User: The target is a histidine kinase from Pseudomonadota.

Target sequence: MTIARPVATAVAALLMIAPAFAKNFAVPTKNPAVTITVPNDWKTQAIGYGYSARPQDESVFFSVEFADARNIDKMMATNDAWMKENKIKKVEPIKADAPLNGIPATVFQYRTTDENGPTKVDFILLPAGENRVIMLTVWGSDEEREAHGNELDAIFGSIKSIN

Starting minibinder sequence: NRNFNTWRNDPEDLAEAELGEQIEDLTDELESGKISIEEYEEKVIELAKEKGLEDTAKELVKFAAENVSDPKVKALLEEFLRSLQ

Predicted complex (target, then binder):
């Protein structure tokens, strides 16, 4: 859902802005490494060391998980199983380093297909302190992500490291 | 079909994350005025007791107080946090 807020409705919008528009999560819940903010109207679900989220139309999947950096191989094996379970065709990923909200990140991008046609899966690893890593998962086609681009940009821009 | 990715399924970790989501939903309701601070406090205490996660709930209320934008709600949450000492 896209919320448009023109300046001319600022008086009414100020009254409507009093309600919270975002959900705030600490990842992991105890002794967190990062905080993240997700649009309030996205569907969220608690998962082990993190949360998943998707818009109401479910066209994009997002998750954030905390891991011990020494468990990356197990995490990547789980990623392969998850893609297979979701009928995402396995391909060789493109690996790239790029900043995410100023944080050095390693991206594994799978440009492939799912049951609905062409799609893209990104697994994004962020350093989160000594022996700690955060993994983001993004699944959706270029078109589906563009349709939710402002929301995705807001989610990524909200990610903060905790010390 | 699940539709989410996770690499572990520790029931205690999941229960903690579920409490985090529930308290965030309650905090949104408090901030929007849908529930009173008294309702918020009762529900948080009940959830924490049901899950046996009273220490985690205390941490989550502290997180909520740090992240709400309304200074009146922040003050209410800080008062609640003190009562949990």
């Amino acid at each position: 859902m896209t919320i448009a807020r023109p300046v001319a409705t600022a008086v009414a919008a100020l009254l409507m802005i009093a309600p919270a528009f975002a959900k705030n999560f600490a990842v992991p819940t105890k002794n967190p490494a990062v905080t993240i903010t997700v649009p309030n109207d996205w569907k969220t679900q608690a998962i082990g060391y993190g949360y998943s989220a998707r818009p109401q139309d479910e066209s994009v999947f997002f998750s954030v998980e905390f891991a011990d950096a020494r468990n990356i191989d197990k995490m990547m094996a789980t990623n392969d199983a998850w893609m297979k379970e979701n009928k995402i065709k396995k391909v060789e990923p493109i690996k790239a380093d790029a900043p995410l909200n100023g944080i050095p990140a390693t991206v594994f991008q799978y440009r492939t297909t799912d049951e609905n046609g062409p799609t893209k899966v990104d697994f994004i690893l962020l350093p989160a302190g000594e022996n700690r890593v955060i993994m983001l998962t993004v699944w959706g086609s270029d078109e589906e992500r563009e349709a939710h681009g402002n929301e995705l940009d807001a989610i990524f821009g909200s990610i903060k490291s905790i010390n | 079909n699940r539709n989410f990715n996770t690499w572990r399924n520790d029931p205690e970790d999941l229960a903690e994350a579920e409490l985090g989501e529930q308290i965030e939903d309650l905090t949104d309701e408090l901030e929007s005025g849908k529930i009173s601070i008294e309702e918020y406090e009762e529900k948080v205490i009940e959830l924490a007791k049901e899950k046996g996660l009273e220490d985690t709930a205390k941490e989550l209320v502290k997180f909520a107080a740090e992240n709400v934008s309304d200074p009146k709600v922040k003050a209410l949450l800080e008062e609640f946090l003190r009562s949990l000492q």

Reply: All structures and outcomes here are computed predictions, plausible but not verified by measurement.

User: Binder Ala17 rests against target Ala46 and Tyr51, its backbone hydrogen bonding to the tyrosine. Does changing alanine 17 to serine make this a weaker binder?

Reply: Yes, a weaker binder is predicted, so the starting design remains the reference. The variant cannot be placed reliably on the target. One possibility is that the added hydroxyl is hard to accommodate in this version of the interface.

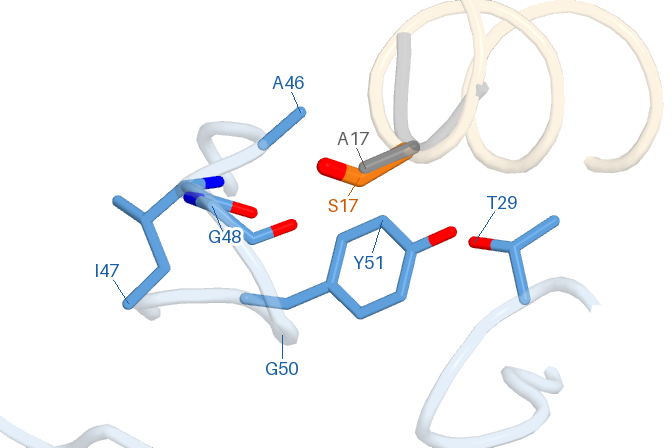
Alanine 17 (gray) to serine (orange), overlaid on the reference pose, with target residues including Ala46 and Tyr51 in blue. Dashes in these pictures mark polar contacts in a single prediction; only those that persist from model to model count as bonds in the text.

User: Binder Asp28 only grazes target Ala20, Ala22, Lys23 and Asn40. Would aspartate 28 to tryptophan tighten or loosen the grip?

Reply: Likely neither, by prediction, and the reference stays. The tryptophan leans on target Asn40, while contacts elsewhere are both gained and lost. Bulk alone seems to offer little here.

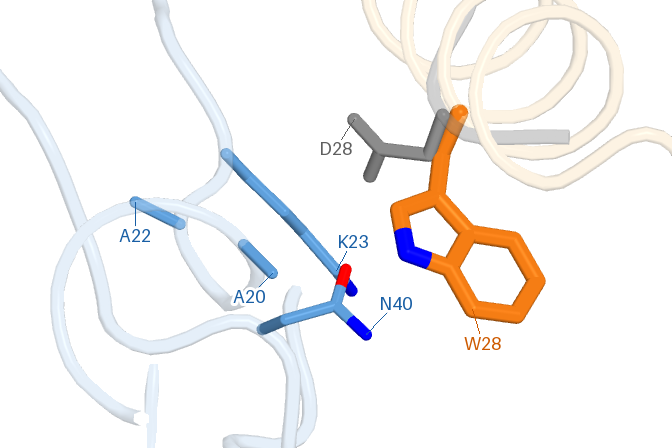
Aspartate 28 to tryptophan, with target Ala20, Ala22, Lys23 and Asn40.

User: Binder Asn5, in the opening loop, touches target Trp82, and Gly20, in the binder's first helix, brushes target Tyr51. Does asparagine 5 to proline with glycine 20 to alanine sacrifice binding strength?

Reply: Yes, predicted strength is sacrificed, and neither change is kept. No dependable bound arrangement emerges. Proline could restrict the loop, or the new methyl could crowd the tyrosine, but this trial cannot separate them.

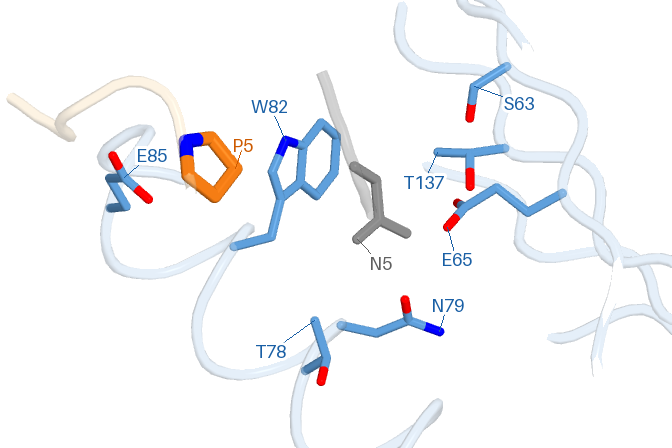
Asparagine 5 to proline, overlaid on the reference pose, near target Thr78, Asn79 and Trp82.

User: Return to binder Ala17, beside target Ala46 and Tyr51. Report the expected binding outcome of alanine 17 to valine.

Reply: Binding is expected to be impaired relative to the reference, so alanine stays. The new contacts are uncertain. Valine branches close to the backbone and suits helices less well, so it may fit poorly where the first helix meets the target's strands.

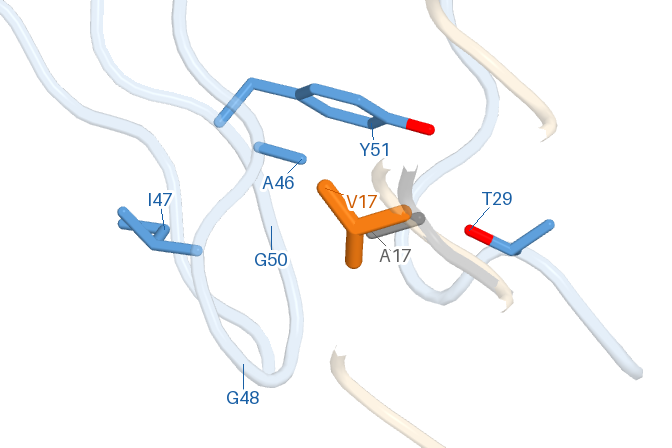
Alanine 17 to valine, overlaid on the reference pose, with target Ala46, Ile47 and Tyr51.

User: Along with Ala17's contacts to target Ala46 and Tyr51, binder Asp25 just reaches target Lys23. Does alanine 17 to glycine with aspartate 25 to glutamate make a weaker binder?

Reply: Yes, weaker in the model, and the pair is dropped. Its position on the target is unresolved. Glycine removes a packing methyl and makes a helix more flexible, a plausible cost, though the glutamate may contribute too.

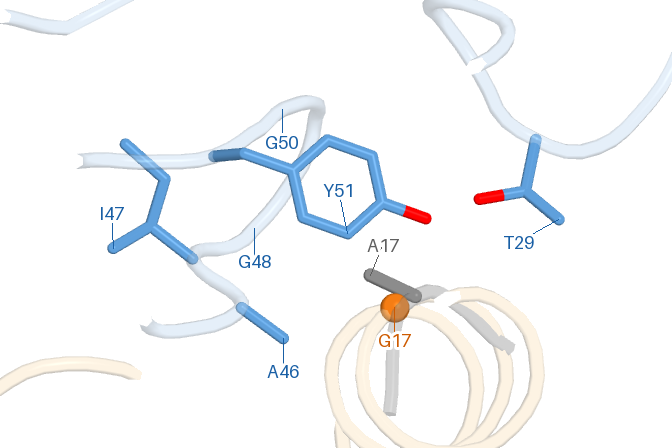
Alanine 17 to glycine, overlaid on the reference pose, with target Ala46, Gly50 and Tyr51.

User: Trp7 in the binder's loop contacts target Tyr49, Ala67, Asn71, Met75 and Thr78, and hydrogen bonds to the Phe66 backbone. Binder Glu16 lies against target Thr29 and Lys30. Would tryptophan 7 to threonine with glutamate 16 to tyrosine tighten or loosen the grip?

Reply: Loosen it, the prediction says, so the reference holds. There is no trustworthy complex to inspect. Threonine probably cannot cover the surface that the large indole ring spans, but the tyrosine's share is unknown.

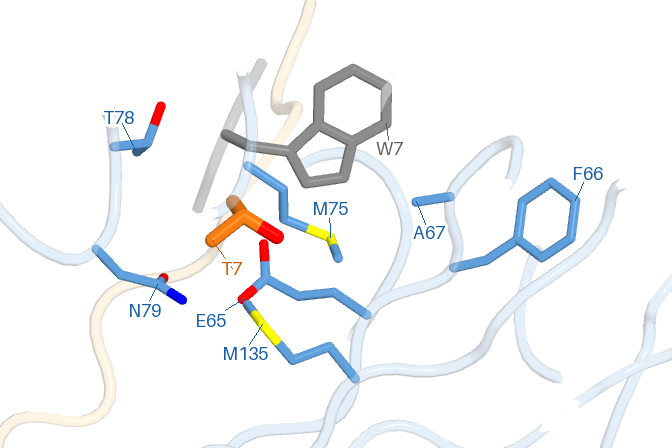
Tryptophan 7 to threonine, overlaid on the reference pose, with target Phe66, Ala67, Met75 and Thr78.

User: Binder Asn5 meets target Trp82, and its loop neighbor Thr6 meets target Ile47. Does asparagine 5 to glutamate with threonine 6 to isoleucine sacrifice binding strength?

Reply: Yes, computed strength falls, and both changes are discarded. The variant has no clear placement, so contacts cannot explain the loss. Either the added charge or the larger nonpolar group might unsettle the loop.

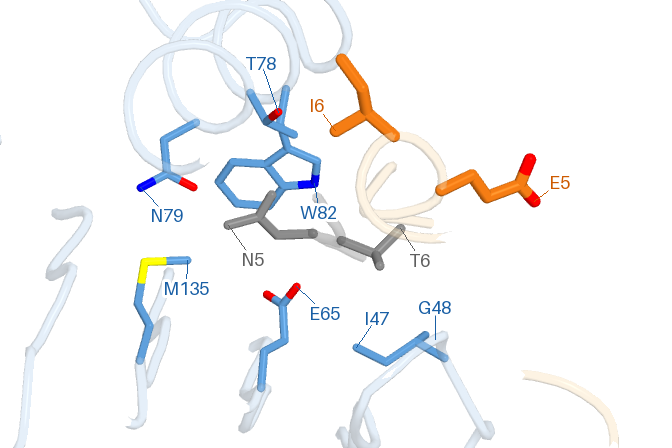
Asparagine 5 to glutamate and threonine 6 to isoleucine, overlaid on the reference pose, with target Ile47 and Trp82.

User: Binder Glu16 sits against Thr29 and Lys30 in a target loop. Report the expected binding outcome of glutamate 16 to leucine.

Reply: Expected binding is comparable to the reference, which is retained. Leucine keeps the contact with target Thr29 but loses Lys30, and binder Trp7 sheds some contacts. The negative charge at position 16 appears dispensable despite the nearby lysine.

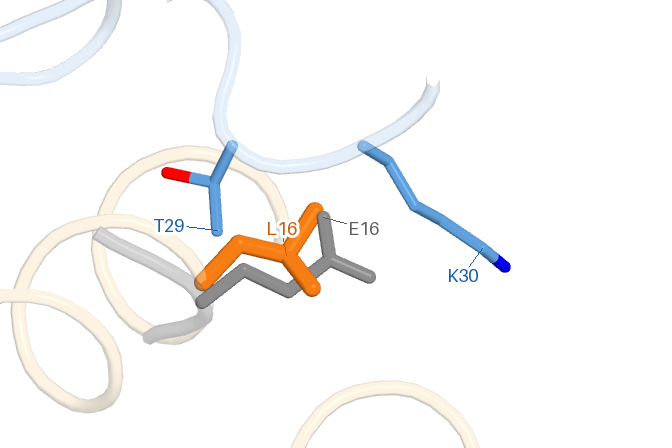
Glutamate 16 to leucine, with target Thr29 and Lys30.

User: Binder Asn3 skims target Trp82, Asn86 and Trp139, while binder Asn5 rests on that same Trp82. Does asparagine 3 to tryptophan with asparagine 5 to lysine make a weaker binder?

Reply: Yes, it is predicted to be weaker and is set aside. Its contacts cannot be assigned with confidence. Proline, glutamate and lysine at position 5 all accompany losses, hinting that asparagine suits this loop, but each comes with a second change.

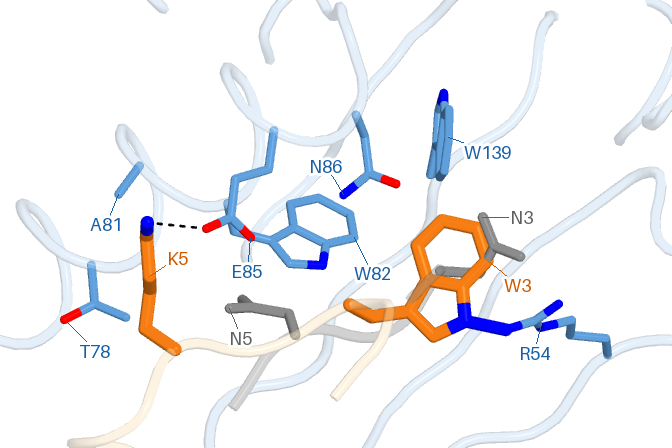
Asparagine 3 to tryptophan and asparagine 5 to lysine, with target Trp82, Asn86 and Trp139.

User: Binder Asp28 still makes only glancing contact with target Ala20, Ala22, Lys23 and Asn40. Would aspartate 28 to glutamine tighten or loosen the grip?

Reply: Tighten it, by a large predicted margin, and this becomes the reference. Gln28 hydrogen bonds to target Asn40 and the backbone of Ala22, although binder Thr6 and Thr56 lose contacts. Glutamine is longer than aspartate, and its neutral amide both donates and accepts hydrogen bonds. That probably suits these polar partners better than a short acid or a bulky tryptophan.

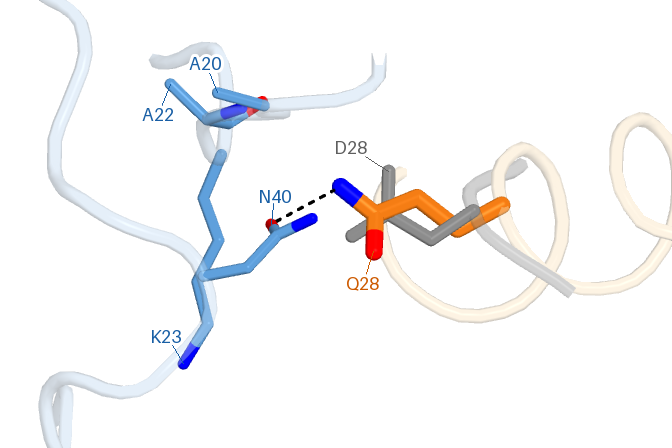
Aspartate 28 to glutamine, with target Ala20, Ala22, Lys23 and Asn40.

User: Arg2 in the binder's loop forms salt bridges with target Asp114 and Glu144, hydrogen bonds to the Ser59 and Trp139 backbones, and lies against Phe61 and Trp139. Does arginine 2 to lysine sacrifice binding strength?

Reply: Yes, modelled strength is sacrificed, so arginine stays. Lysine keeps the salt bridges and the bond to target Ser59, and adds a backbone bond to Glu58, but loses the bond to Trp139. Binder Trp7 and Arg8 also lose interactions with target Tyr49. Arginine's broad, flat hydrogen-bonding group may matter beyond its charge.

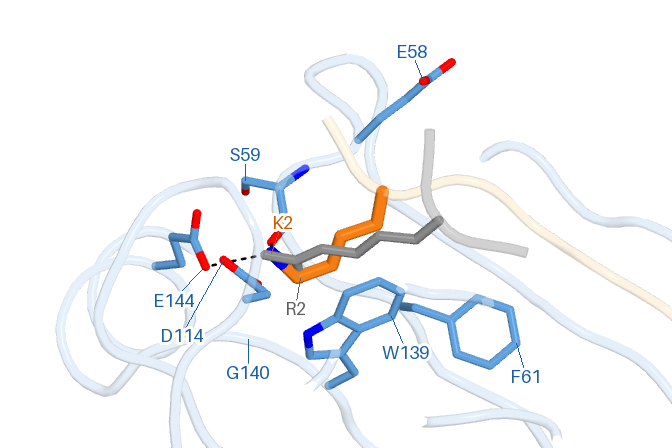
Arginine 2 to lysine, with target Ser59, Asp114, Trp139 and Glu144.

User: Asp13, in the binder's first helix, touches and hydrogen bonds to target Tyr49. Report the expected binding outcome of aspartate 13 to alanine.

Reply: Expected binding is greatly improved, and the new reference carries both Ala13 and Gln28. Alanine nestles against target Gly48 and Tyr49, while binder Asp10 now contacts the tyrosine and supplies a hydrogen bond. A small, helix-favoring side chain may fit this target loop better, with a neighbor taking over the polar role.

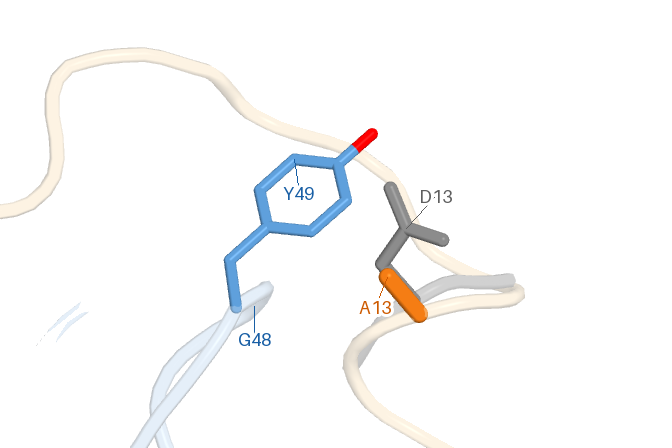
Aspartate 13 to alanine, with target Gly48 and Tyr49.

User: Arg8 in the binder's loop also leans on target Tyr49. Does arginine 8 to valine make a weaker binder?

Reply: Not weaker, just about equivalent in the prediction, so the reference is unchanged. Valine still touches the tyrosine, and binder Ala17 regains contact with target Ala46. Position 8 seems able to provide its packing without a positive charge.

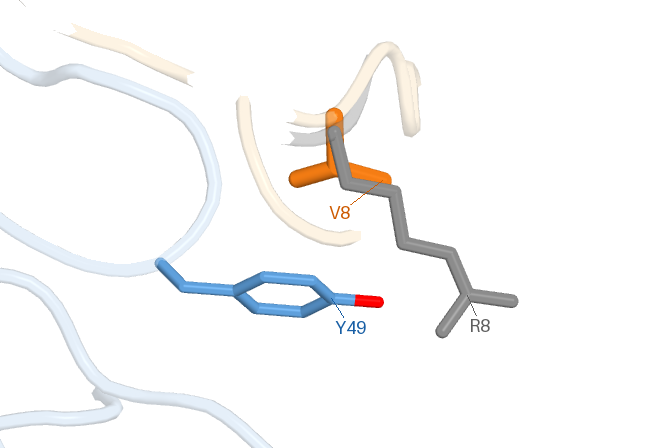
Arginine 8 to valine, with target Tyr49.

User: In the current reference, binder Ala17 touches target Tyr51 and bonds to it through the backbone. Would alanine 17 to serine tighten or loosen the grip here?

Reply: Loosen it sharply, according to the model, and the change is not kept. Again no reliable bound structure results. Burying a hydroxyl costs its interactions with water, and these surroundings may not repay that cost.

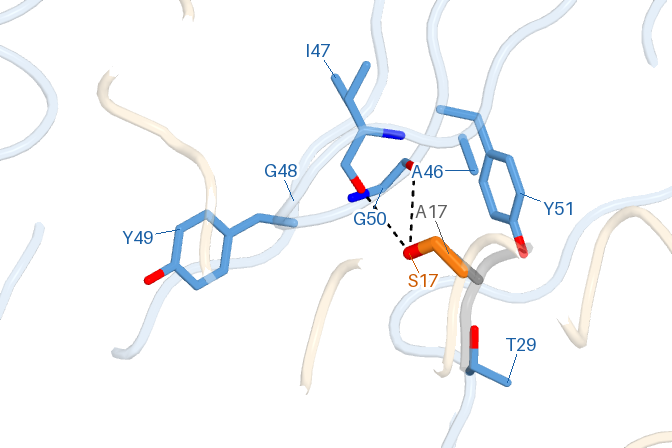
Alanine 17 to serine, with target Ala46, Ile47, Gly50 and Tyr51.

User: Binder Ala17 contacts target Tyr51. A helical turn along, binder Glu21 touches target Phe25 and Thr44, hydrogen bonding to the latter. Does alanine 17 to serine with glutamate 21 to leucine sacrifice binding strength?

Reply: No, predicted strength improves, and both changes join the reference. Leu21 fits against target Lys23, Phe25, Thr44 and Gln45. Ser17 keeps the interactions with target Tyr51, touches Ala46, and hydrogen bonds to the Ile47 and Gly50 backbones. Binder Asp25 gains a salt bridge to target Lys23, and binder Glu16 a backbone bond to target Thr29, while binder Leu14 loses target Gly48.

Only the leucine separates this variant from the previous one. It may suit the surface around Phe25 better than a charged group, seating the helix so that serine finds partners. Leucine is not tested alone, so whether serine helps or is merely tolerated remains open.

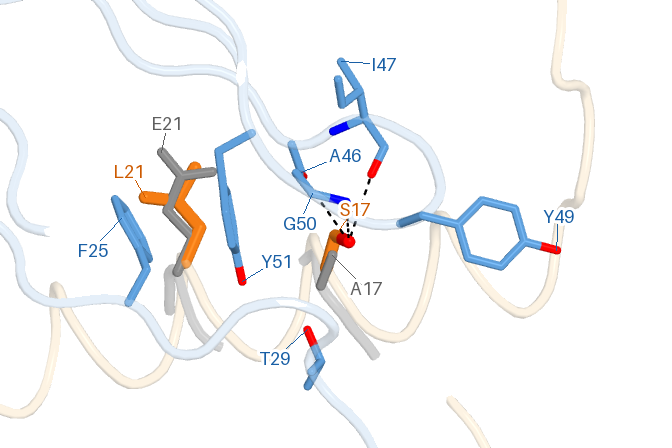
Alanine 17 to serine and glutamate 21 to leucine, with target Phe25, Ile47, Gly50 and Tyr51.

User: Asp10 in the binder's loop touches and hydrogen bonds to target Tyr49, while Asn67 in its third helix scarcely meets target Asn24. Report the expected binding outcome of aspartate 10 to isoleucine with asparagine 67 to leucine.

Reply: Binding is expected to be severely impaired relative to the reference, which stands. No convincing placement is found. Isoleucine's side chain cannot hydrogen bond to the tyrosine, a plausible cause, though the two changes are not separated.

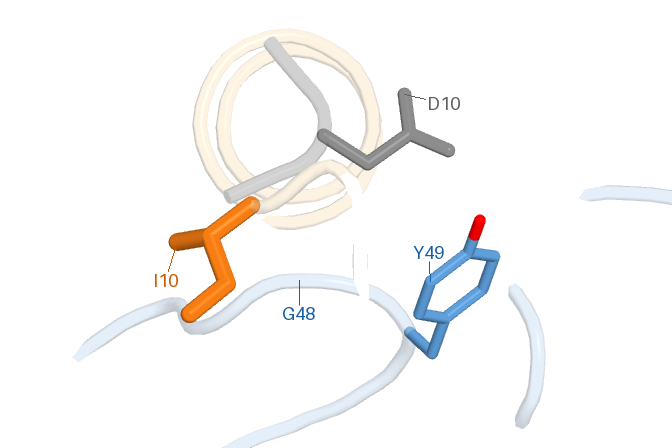
Aspartate 10 to isoleucine, overlaid on the reference pose, with target Gly48 and Tyr49.

User: Which design is best overall?

Reply: The one combining aspartate 13 to alanine, alanine 17 to serine, glutamate 21 to leucine and aspartate 28 to glutamine. Its predicted binding is far better than the starting design's, and its interface is modelled with confidence.

Final sequence: NRNFNTWRNDPEALAESELGLQIEDLTQELESGKISIEEYEEKVIELAKEKGLEDTAKELVKFAAENVSDPKVKALLEEFLRSLQ

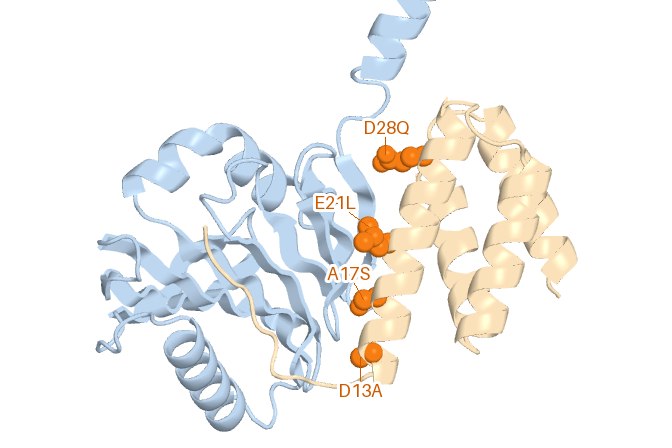
The whole final complex, with the target pale blue, the binder pale orange and side chains that differ from the start as orange spheres.

User: What does this target want from a binder?

Reply: The predictions favor a first helix that combines close packing with hydrogen bonds to the target's backbone. That means a small residue at binder position 13 against target Gly48 and Tyr49, leucine at 21 against target Phe25 and Thr44, and a long amide at 28 reaching target Ala22 and Asn40. Binder position 17 favors a small side chain: alanine alongside Glu21, with serine faring well only alongside Leu21.

Around that helix, the favored design keeps Arg2 by target Ser59 and Trp139, Asp10 bonded to target Tyr49, and the aromatic Phe63 across target Asn24, Phe25 and Ala26, though Phe63 is never varied. Binder positions 8 and 16 tolerate valine and leucine, respectively, without clear gain.

The predictions argue against lysine at binder position 2, valine at 17, and serine at 17 without the leucine. They also suggest caution over glycine at 17 and over replacing Asn5, Trp7 or Asp10, although that evidence comes only from paired changes.